The target is the HicB-like antitoxin of toxin-antitoxin system domain-containing protein from Sphingomonadaceae, possibly a single domain of it.

Target sequence: MTHYIGVVHKDADSSYGIAFPDLPGCFSAGESLAELERNAIEALELFLDGEDVEAFPASDMTDIRAGLPEDDQGAMLMAVPFVRSGGRTVRVNFTVDAATLAAIDAAAKRRKLSRSAFLVSAAHNEMSGAH

Starting antibody Fv, with heavy chain (HC) and light chain (LC) each numbered sequentially: VH: QVQLQESGPGLVKPSETLSLTCSVSGGSFRKYRFTWIRQPPGKGLEWVGYISSNGVAIYNPSLKSRITISVAPSKNHFSLELTSMTAADTAVYYCARGDMRGENGDNYWGQGTLVTVSS VL: DIVMTQSPVSLPVTPGEPASISCNSSQSLDGLSGTILLDWYLQKPGQSPKLMIYLVSKRAFGVPDRFSGSGSGTDFTLKISRVEAEDVGVYYCMQMSHPPFTFGPGTRVDIK

Folding the sequences together gives this model.
Amino acid sequence: MTHYIGVVHKDADSSYGIAFPDLPGCFSAGESLAELERNAIEALELFLDGEDVEAFPASDMTDIRAGLPEDDQGAMLMAVPFVRSGGRTVRVNFTVDAATLAAIDAAAKRRKLSRSAFLVSAAHNEMSGAH
Amino acid sequence: QVQLQESGPGLVKPSETLSLTCSVSGGSFRKYRFTWIRQPPGKGLEWVGYISSNGVAIYNPSLKSRITISVAPSKNHFSLELTSMTAADTAVYYCARGDMRGENGDNYWGQGTLVTVSS
Amino acid sequence: DIVMTQSPVSLPVTPGEPASISCNSSQSLDGLSGTILLDWYLQKPGQSPKLMIYLVSKRAFGVPDRFSGSGSGTDFTLKISRVEAEDVGVYYCMQMSHPPFTFGPGTRVDIK
Repeated sequence: MTHYIGVVHKDADSSYGIAFPDLPGCFSAGESLAELERNAIEALELFLDGEDVEAFPASDMTDIRAGLPEDDQGAMLMAVPFVRSGGRTVRVNFTVDAATLAAIDAAAKRRKLSRSAFLVSAAHNEMSGAH
Repeated sequence: QVQLQESGPGLVKPSETLSLTCSVSGGSFRKYRFTWIRQPPGKGLEWVGYISSNGVAIYNPSLKSRITISVAPSKNHFSLELTSMTAADTAVYYCARGDMRGENGDNYWGQGTLVTVSS
Repeated sequence: DIVMTQSPVSLPVTPGEPASISCNSSQSLDGLSGTILLDWYLQKPGQSPKLMIYLVSKRAFGVPDRFSGSGSGTDFTLKISRVEAEDVGVYYCMQMSHPPFTFGPGTRVDIK
């Protein structure tokens, strides 16, 4: 998992901004650090969608700090993961008993989701520890 | 062909909220930034802010507390709300679409709409 | 904020002659990658701005090869090798390296 180093700036009105020296033109913002981090992850996904990550090598935090202008030397740095969630769709197969499949489909229907969308959402929740 | 068109009121009373919509036809919303720029009559250009297709906006700090930019990709629209209007906000307002990375020169502007703040 | 300046403010030109416009930034626009997000726009009378040059030196689609851009750091130049009547208007440089994105004040190009 590649991490890009973001340089964090804070306005007097308490909004946060982030810029990525390794990704010129990639910016994000948030009203809190937690929101900033979530939005920054999505900004990386949009910026790098359809790109070869090797075309945008990620610098170490020490290299980013050394390269900052004097005015930015006190800035907070954030290591933001690049998550390729928009990668190509692949077909997968699994085996499950019929009663369990019916329960999965009923749950998906209640949320107005396809079987695939429900399963992907449930897997994401389990991986993040949401129960 | 990508085309952008601003719409909204041409006259706004002081202290009221400006609401503008930009319709985008003939183009995609993914991997683009959607920008508002304004130009006071006889003066230069000022960047107001942009929004990406995922709904994250970056604002000019001089306007930050008064701006909201939104995007509705399913409707091919993005919008600007600017609160607490004063005479200093009188300008031609442009919407634009540009490439997120700036690497392929993809940039389209609307024709602009004059907004006058007058009692 | 990065302050952008331009010179000259007004540039009267003779058709067929070269023209040169300078743009200066208050701090370096160089990035670690070497990519510089500096654009040039032309606003013809009564029209919205149109992108002419991006990434310092790349011509936008449909822009004639008589337009060229150059520069690095804080100093950037737009050149027109042979000015034509259709080139009249106000030229703006714009940086997109650091929000807020900022424009130069403009250079008015007119035919003498």

All structures and binding outcomes here are computed predictions rather than measurements.

## Mutant 1: HC R101Y, LC L32I and L37I

Together, HC R101Y, LC L32I and LC L37I seem to hurt predicted binding badly. In the starting design, HC R101 in CDR-H3 forms a salt bridge with target E51, lies against target F47 and hydrogen bonds to its backbone. In CDR-L1, LC L32 and L37 rest on target P21 and P24, respectively.

The mutant cannot be placed reliably on the target, so its contacts are unknown. Losing the positive charge is a plausible cause, but the branched isoleucines may also fit poorly. The starting design remains the current lead.

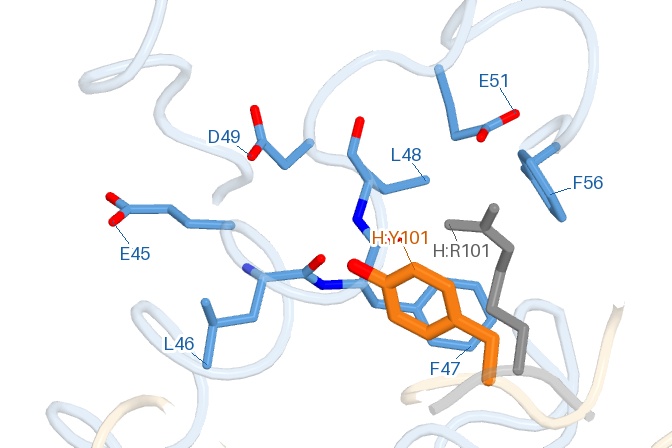
HC R101Y laid onto the earlier pose near target F47, E51 and F56, with the old side chain gray, the new one orange and target residues blue. In every panel, a dashed line is a polar contact in that particular model; the text follows the consensus of the predictions, so the two can differ.

## Mutant 2: LC L32F

Following LC L32F, predicted binding is enhanced. The leucine reaches only target P21, whereas the phenylalanine keeps that contact and extends to target S59 and the helical residues D63, I64 and G67. The larger, flat ring probably covers surface that leucine leaves exposed.

The gain comes despite the loss of HC R101's hydrogen bond to the target F47 backbone and LC S33's contact with target P24. This mutant becomes the current lead.

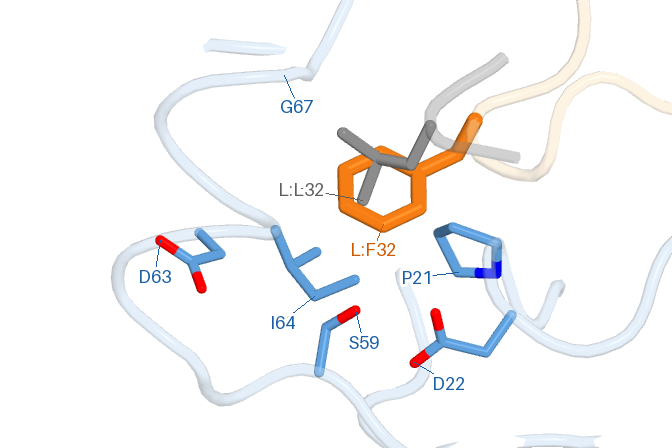
LC L32F with target P21, S59, D63, I64 and G67.

## Mutant 3: LC F32M and T35S

Applied to the current lead, LC F32M with LC T35S is predicted to disfavor binding. Methionine holds on to target P21 and I64 but gives up S59, D63 and G67. Serine at LC 35 meets target P24 as threonine does, and LC S33 regains its contact there.

The smaller footprint at LC 32 is the likelier cause, although the two mutations are not separated. Neither is kept.

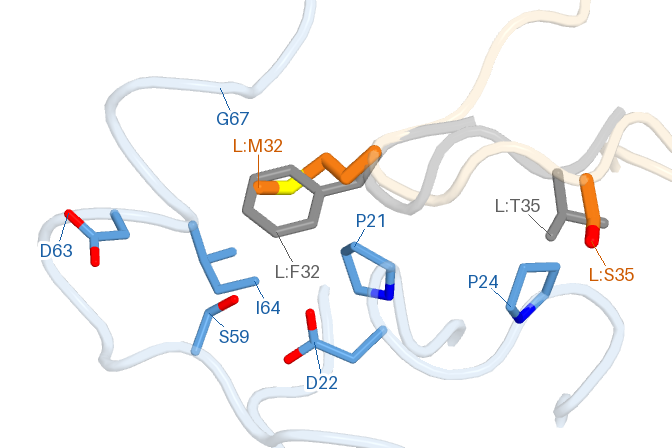
LC F32M and T35S with target P21, P24, D63 and I64.

## Mutant 4: HC K31R, LC G31F and P100H

The combination of HC K31R, LC G31F and LC P100H appears to help binding in the model. In CDR-H1, the lysine lies against target D49 and hydrogen bonds to its backbone, while the arginine instead forms a salt bridge with target E51. LC G31 has no lasting contact, but phenylalanine there meets target P21 and P24, whose rings make good partners for an aromatic face. LC 100 in CDR-L3 has no stable contact before or after.

The pose also moves, bringing HC M100 against target F47 and restoring HC R101's hydrogen bond to that residue's backbone. No single mutation can take the credit, and all three enter the current lead.

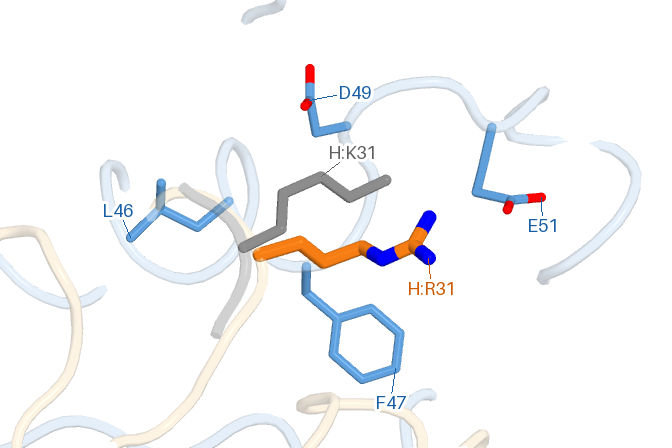
HC K31R with target L46, F47, D49 and E51.

## Mutant 5: HC R33Y and LC P99M

With HC R33Y and LC P99M, computed binding improves. The CDR-H1 arginine hydrogen bonds to the backbone of target G25. Tyrosine keeps that bond, adds one to the backbone of target F27 and sets its ring against that residue. In CDR-L3, methionine preserves the proline's contact with target F27 and also reaches target G17.

Both mutations build around the same target strand residue, where an aromatic side chain and accessible backbone plausibly reward a mix of nonpolar packing and hydrogen bonding. Their separate shares are unclear, and both are carried into the current lead.

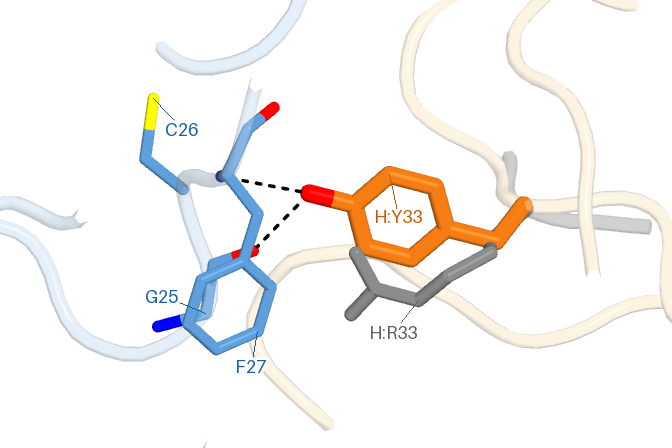
HC R33Y with target G25, C26 and F27.

## Mutant 6: LC F32Y

On the current lead, LC F32Y is predicted to be binding-neutral. The ring stays with target P21 but trades D63, I64 and G67 for L68, P69 and a hydrogen bond to D72. Elsewhere, LC F31 loses target P21 and HC R30 gains a salt bridge with target E45.

The gains and losses seem to balance, with the hydroxyl bringing no net advantage. Phenylalanine stays.

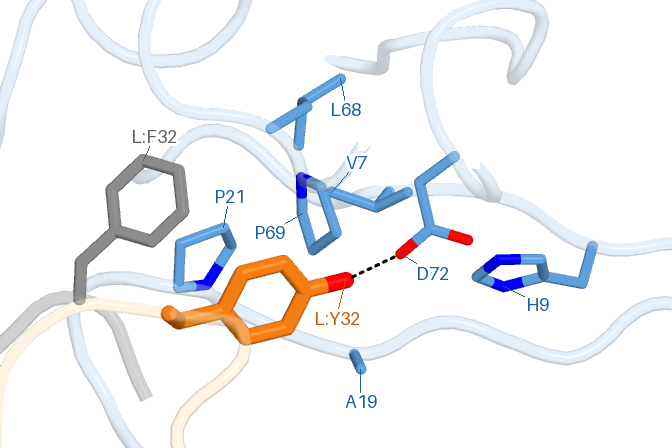
LC F32Y with target P21, L68, P69 and D72, the old binder laid onto the new pose.

## Mutant 7: HC R101I

HC R101I appears to weaken predicted binding. Isoleucine still touches target F47 and E51, but the salt bridge to E51, the hydrogen bond to the F47 backbone and the contact with F56 all disappear. Target L46 also changes partner from HC R30 to HC R31.

Nonpolar contact alone is evidently not enough here. Arginine probably suits the site because its long stem can lie along the target's aromatic rings while its tip pairs with the glutamate. It is retained.

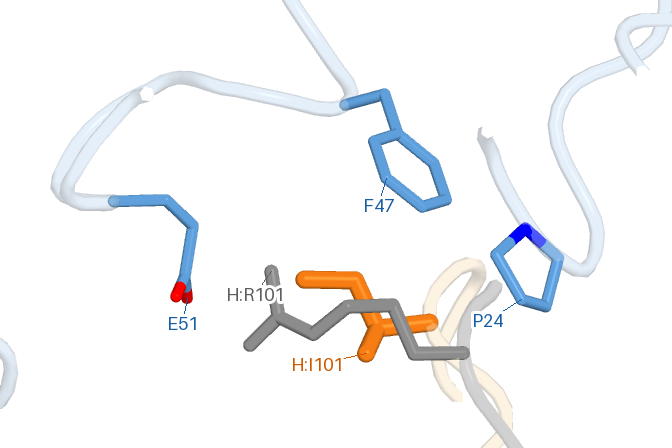
HC R101I with target P24, F47 and E51, the old binder laid onto the new pose.

## Mutant 8: HC Y50F and R101K, LC F31G

After HC Y50F, HC R101K and LC F31G, modelled binding is essentially unaltered. HC 50 in CDR-H2 only grazes target F27, with or without its hydroxyl. Lysine at HC 101 reproduces the arginine's interactions with target F47, E51 and F56, supporting the idea that length and positive charge are what count.

Glycine at LC 31 gives up target P21 and P24, while HC I58 loses target F27 and LC M99 loses target G17. The contacts do not explain why these losses cost so little. LC F31 may be dispensable, or another change may compensate. The current lead stands.

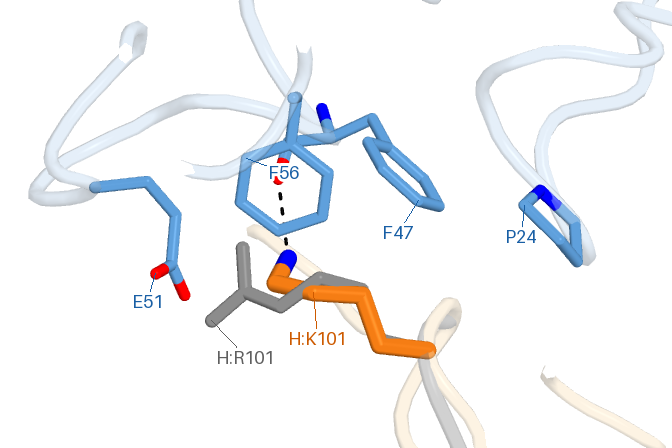
HC R101K with target F47, E51 and F56, the old binder laid onto the new pose.

## Mutant 9: HC I58Y

Introduced into the current lead, HC I58Y disfavors predicted binding. This CDR-H2 isoleucine sits against target F27 and S28. Tyrosine loses both and merely brushes target A29, suggesting that the large ring is hard to accommodate beside this strand. The mutation is dropped.

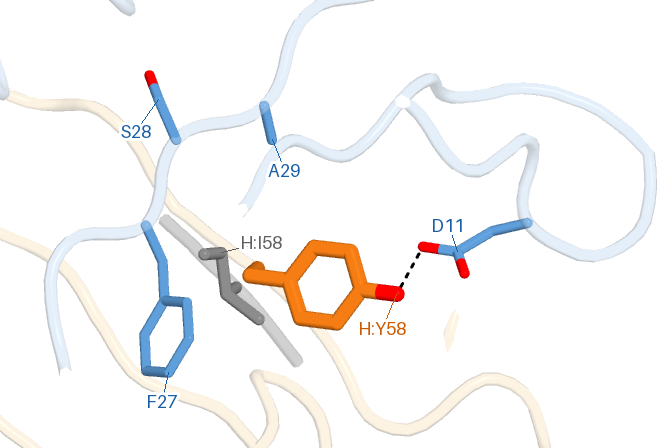
HC I58Y with target F27, S28 and A29.

## Mutant 10: HC I58V

HC I58V seems to matter little for predicted binding. Like tyrosine, valine loses target F27 and S28 and has only a glancing contact with A29.

Since the same loss is tolerated here, it cannot by itself explain the tyrosine result. Bulk or shape is the more likely problem, with either branched aliphatic residue being acceptable. Isoleucine stays.

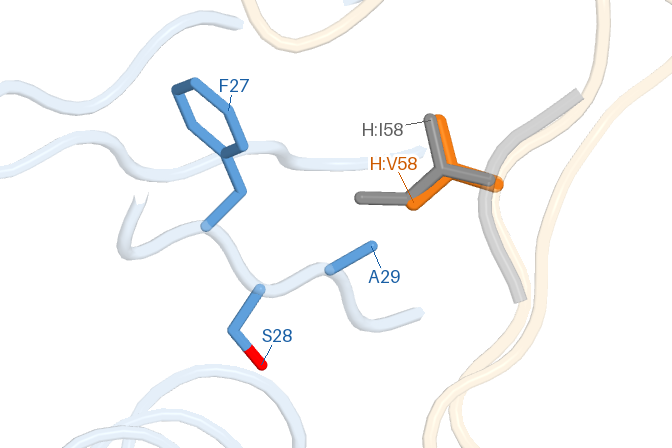
HC I58V with target F27, S28 and A29.

## Mutant 11: HC S53D and LC F32K

Following HC S53D and LC F32K, predicted binding is sharply reduced. The CDR-H2 serine just reaches target L46, and aspartate makes no lasting contact. Lysine at LC 32 leaves the patch around target P21 and I64 altogether and, in a displaced pose, meets target E42 through packing and a backbone hydrogen bond.

HC N54 loses target L46, HC M100 loses target F47, and HC R101 loses its hydrogen bond to the F47 backbone. Removing the aromatic anchor could cause this disruption, as could bringing a negative charge near the target's acidic E42, E45 and D49. Neither mutation is kept.

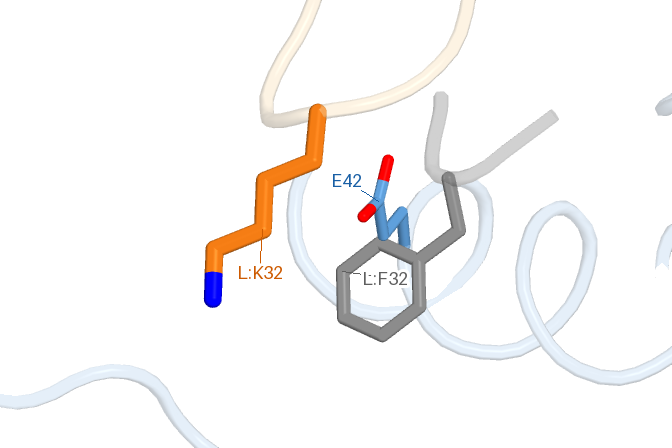
LC F32K with target E42, the old binder laid onto the new pose.

## Mutant 12: HC Y33H and N54Q, LC L37E

Added to the current lead, HC Y33H, HC N54Q and LC L37E are predicted to disfavor binding strongly. Histidine keeps none of the tyrosine's interactions with target G25 and F27, perhaps because it is too short. Glutamine at HC 54 in CDR-H2 retains target L46 but loses the asparagine's packing and hydrogen bond with target E42. Glutamate at LC 37 only skims target P24 and G25, putting a charge where leucine offers a nonpolar surface.

HC I58 also comes away from target F27 and S28, and LC M99 from target G17. With several sites damaged at once, the blame cannot be divided. The current lead is unchanged.

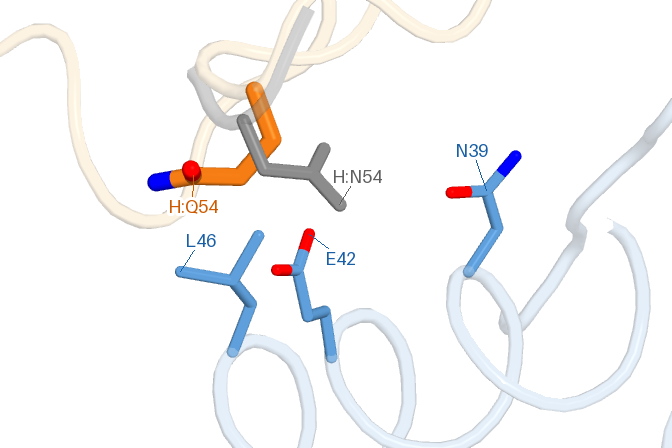
HC N54Q with target N39, E42 and L46.

## Mutant 13: HC R31I and LC M99Y

The pair HC R31I and LC M99Y seems to hurt binding in the model. In the current lead, HC R31 is modelled against target F47 and hydrogen bonded to the D49 backbone, rather than paired with E51. Isoleucine loses both interactions and scarcely reaches target L46. Tyrosine at LC 99 keeps target G17 and F27 and adds H9 and a hydrogen bond to D11.

Elsewhere, HC R101 gains a hydrogen bond to the target D49 backbone but loses F56, LC F31 gains target F20, and HC N54 loses target L46. Losing the long, basic side chain at HC 31 may outweigh the additions, though the tyrosine could carry its own cost. Both mutations are set aside.

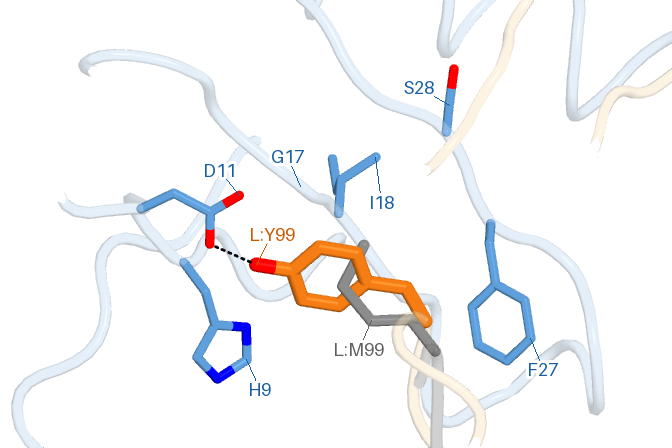
LC M99Y with target H9, D11, G17 and F27.

## Mutant 14: LC F31G, F32L and T35I

With LC F31G, F32L and T35I, computed binding falls steeply. Glycine loses target P21 and P24, and leucine keeps target P21 and I64 but not D63 or G67. Isoleucine at LC 35 preserves the contact with target P24.

LC F31G is tolerated in mutant 8, where LC F32 is present, so stripping both rings from CDR-L1 may be what makes this so costly. A contribution from LC T35I cannot be excluded. None of the three is kept.

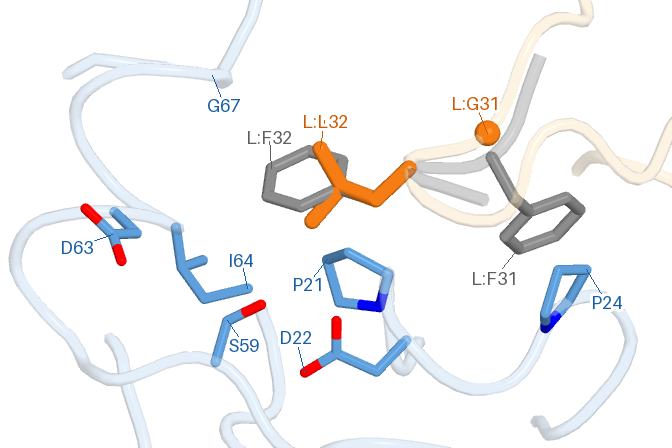
LC F32L and F31G with target P21, P24, D63, I64 and G67.

## Mutant 15: LC F32Y and H98R

In the current lead, LC F32Y with LC H98R is predicted to be roughly neutral for binding. This time tyrosine occupies the phenylalanine's site at target P21, D63, I64 and G67 and adds S59, so its placement in mutant 6 is not the only option. In CDR-L3, arginine exchanges the histidine's faint contact with target F27 for a salt bridge with target D72.

LC F31 picks up target A19 and P69, while HC R101 loses its hydrogen bond to the target F47 backbone. The added contacts yield no clear benefit, and the current lead stands.

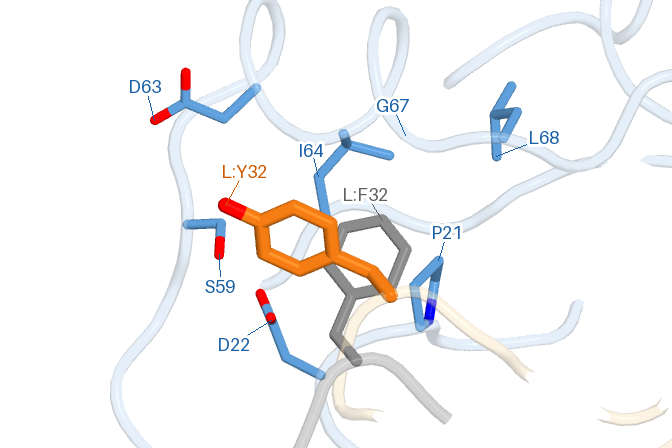
LC F32Y with target P21, S59, D63, I64 and G67.

## Mutant 16: HC Y33F

HC Y33F looks harmful to predicted binding. Removing just the hydroxyl eliminates the hydrogen bonds to the target G25 and F27 backbone, and the ring no longer holds steady against F27. A new salt bridge from HC R30 to target E45 and a contact between LC M99 and target I18 do not make up the difference.

This single mutation suggests that the hydroxyl both bonds to the target and positions the ring. Tyrosine is retained.

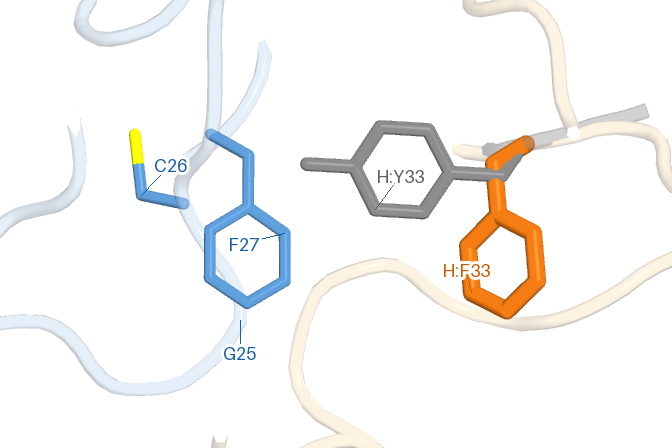
HC Y33F with target G25, C26 and F27.

## Mutant 17: HC R31K, Y33L and N54F

Following HC R31K, Y33L and N54F, predicted binding is greatly reduced. Lysine loses target F47 but keeps the D49 backbone hydrogen bond and forms a salt bridge with E51. Leucine loses the tyrosine's hold on target G25 and F27. Phenylalanine at HC 54 still meets target E42 and L46 but cannot hydrogen bond to E42. HC V56 also loses target A29, and HC R101 loses target F56.

The missing hydrogen bonds at HC 33 and 54 are the likeliest causes, echoing mutant 12, although neither change is isolated here. None of the mutations is carried forward.

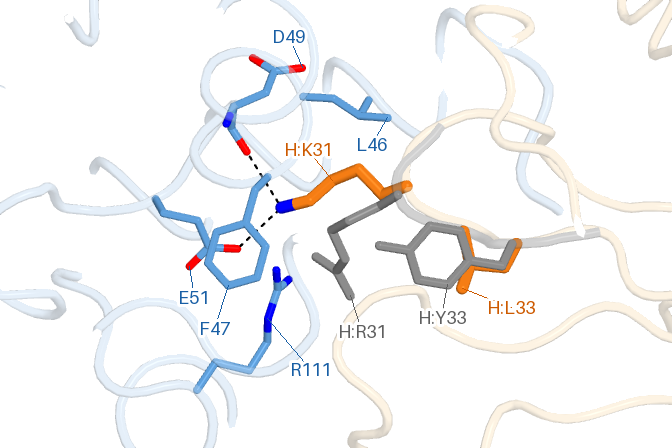
HC R31K and Y33L with target L46, F47, D49 and E51, the old binder laid onto the new pose.

## The overall best design

Mutant 5 is the best design, carrying HC K31R and R33Y and LC G31F, L32F, P99M and P100H. Its interface is confidently modelled, and its predicted binding is far better than that of the starting design.

Final sequence: VH: QVQLQESGPGLVKPSETLSLTCSVSGGSFRRYYFTWIRQPPGKGLEWVGYISSNGVAIYNPSLKSRITISVAPSKNHFSLELTSMTAADTAVYYCARGDMRGENGDNYWGQGTLVTVSS VL: DIVMTQSPVSLPVTPGEPASISCNSSQSLDFFSGTILLDWYLQKPGQSPKLMIYLVSKRAFGVPDRFSGSGSGTDFTLKISRVEAEDVGVYYCMQMSHMHFTFGPGTRVDIK

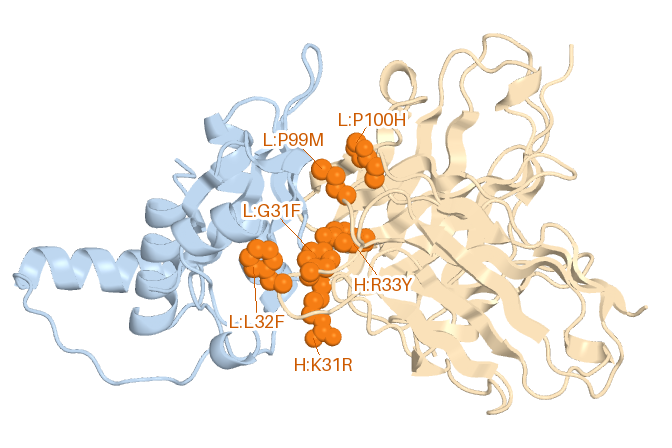
The whole final complex, with the target pale blue, the binder pale orange and side chains that differ from the start as orange spheres.

## What the predictions favor

Single mutations give the firmest guidance at three positions. The predictions favor phenylalanine or tyrosine at LC 32, spanning target P21 and the helix around I64. They favor tyrosine at HC 33, hydrogen bonding to the target G25 and F27 backbone. At HC 101 they favor a long, positive side chain that joins target F47 and E51, with arginine in place and lysine apparently able to substitute.

Evidence from combined mutations supports a basic residue at HC 31 near target D49, asparagine at HC 54 for target E42, and nonpolar side chains at LC 37 and LC 99 for target P24 and F27. HC 58 accepts isoleucine or valine, while the need for LC F31 and H100 is unproven.

The changes to avoid are a nonaromatic residue at LC 32, loss of the hydroxyl at HC 33, loss of charge at HC 101 and a bulky ring at HC 58. Acidic residues at HC 53 and LC 37 are also suspect, though they appear only alongside other mutations. Extra polar contacts with target D11 or D72 bring no predicted gain in these mutants, so the predictions favor preserving the anchors around target P21, F27 and F47 over extending the interface.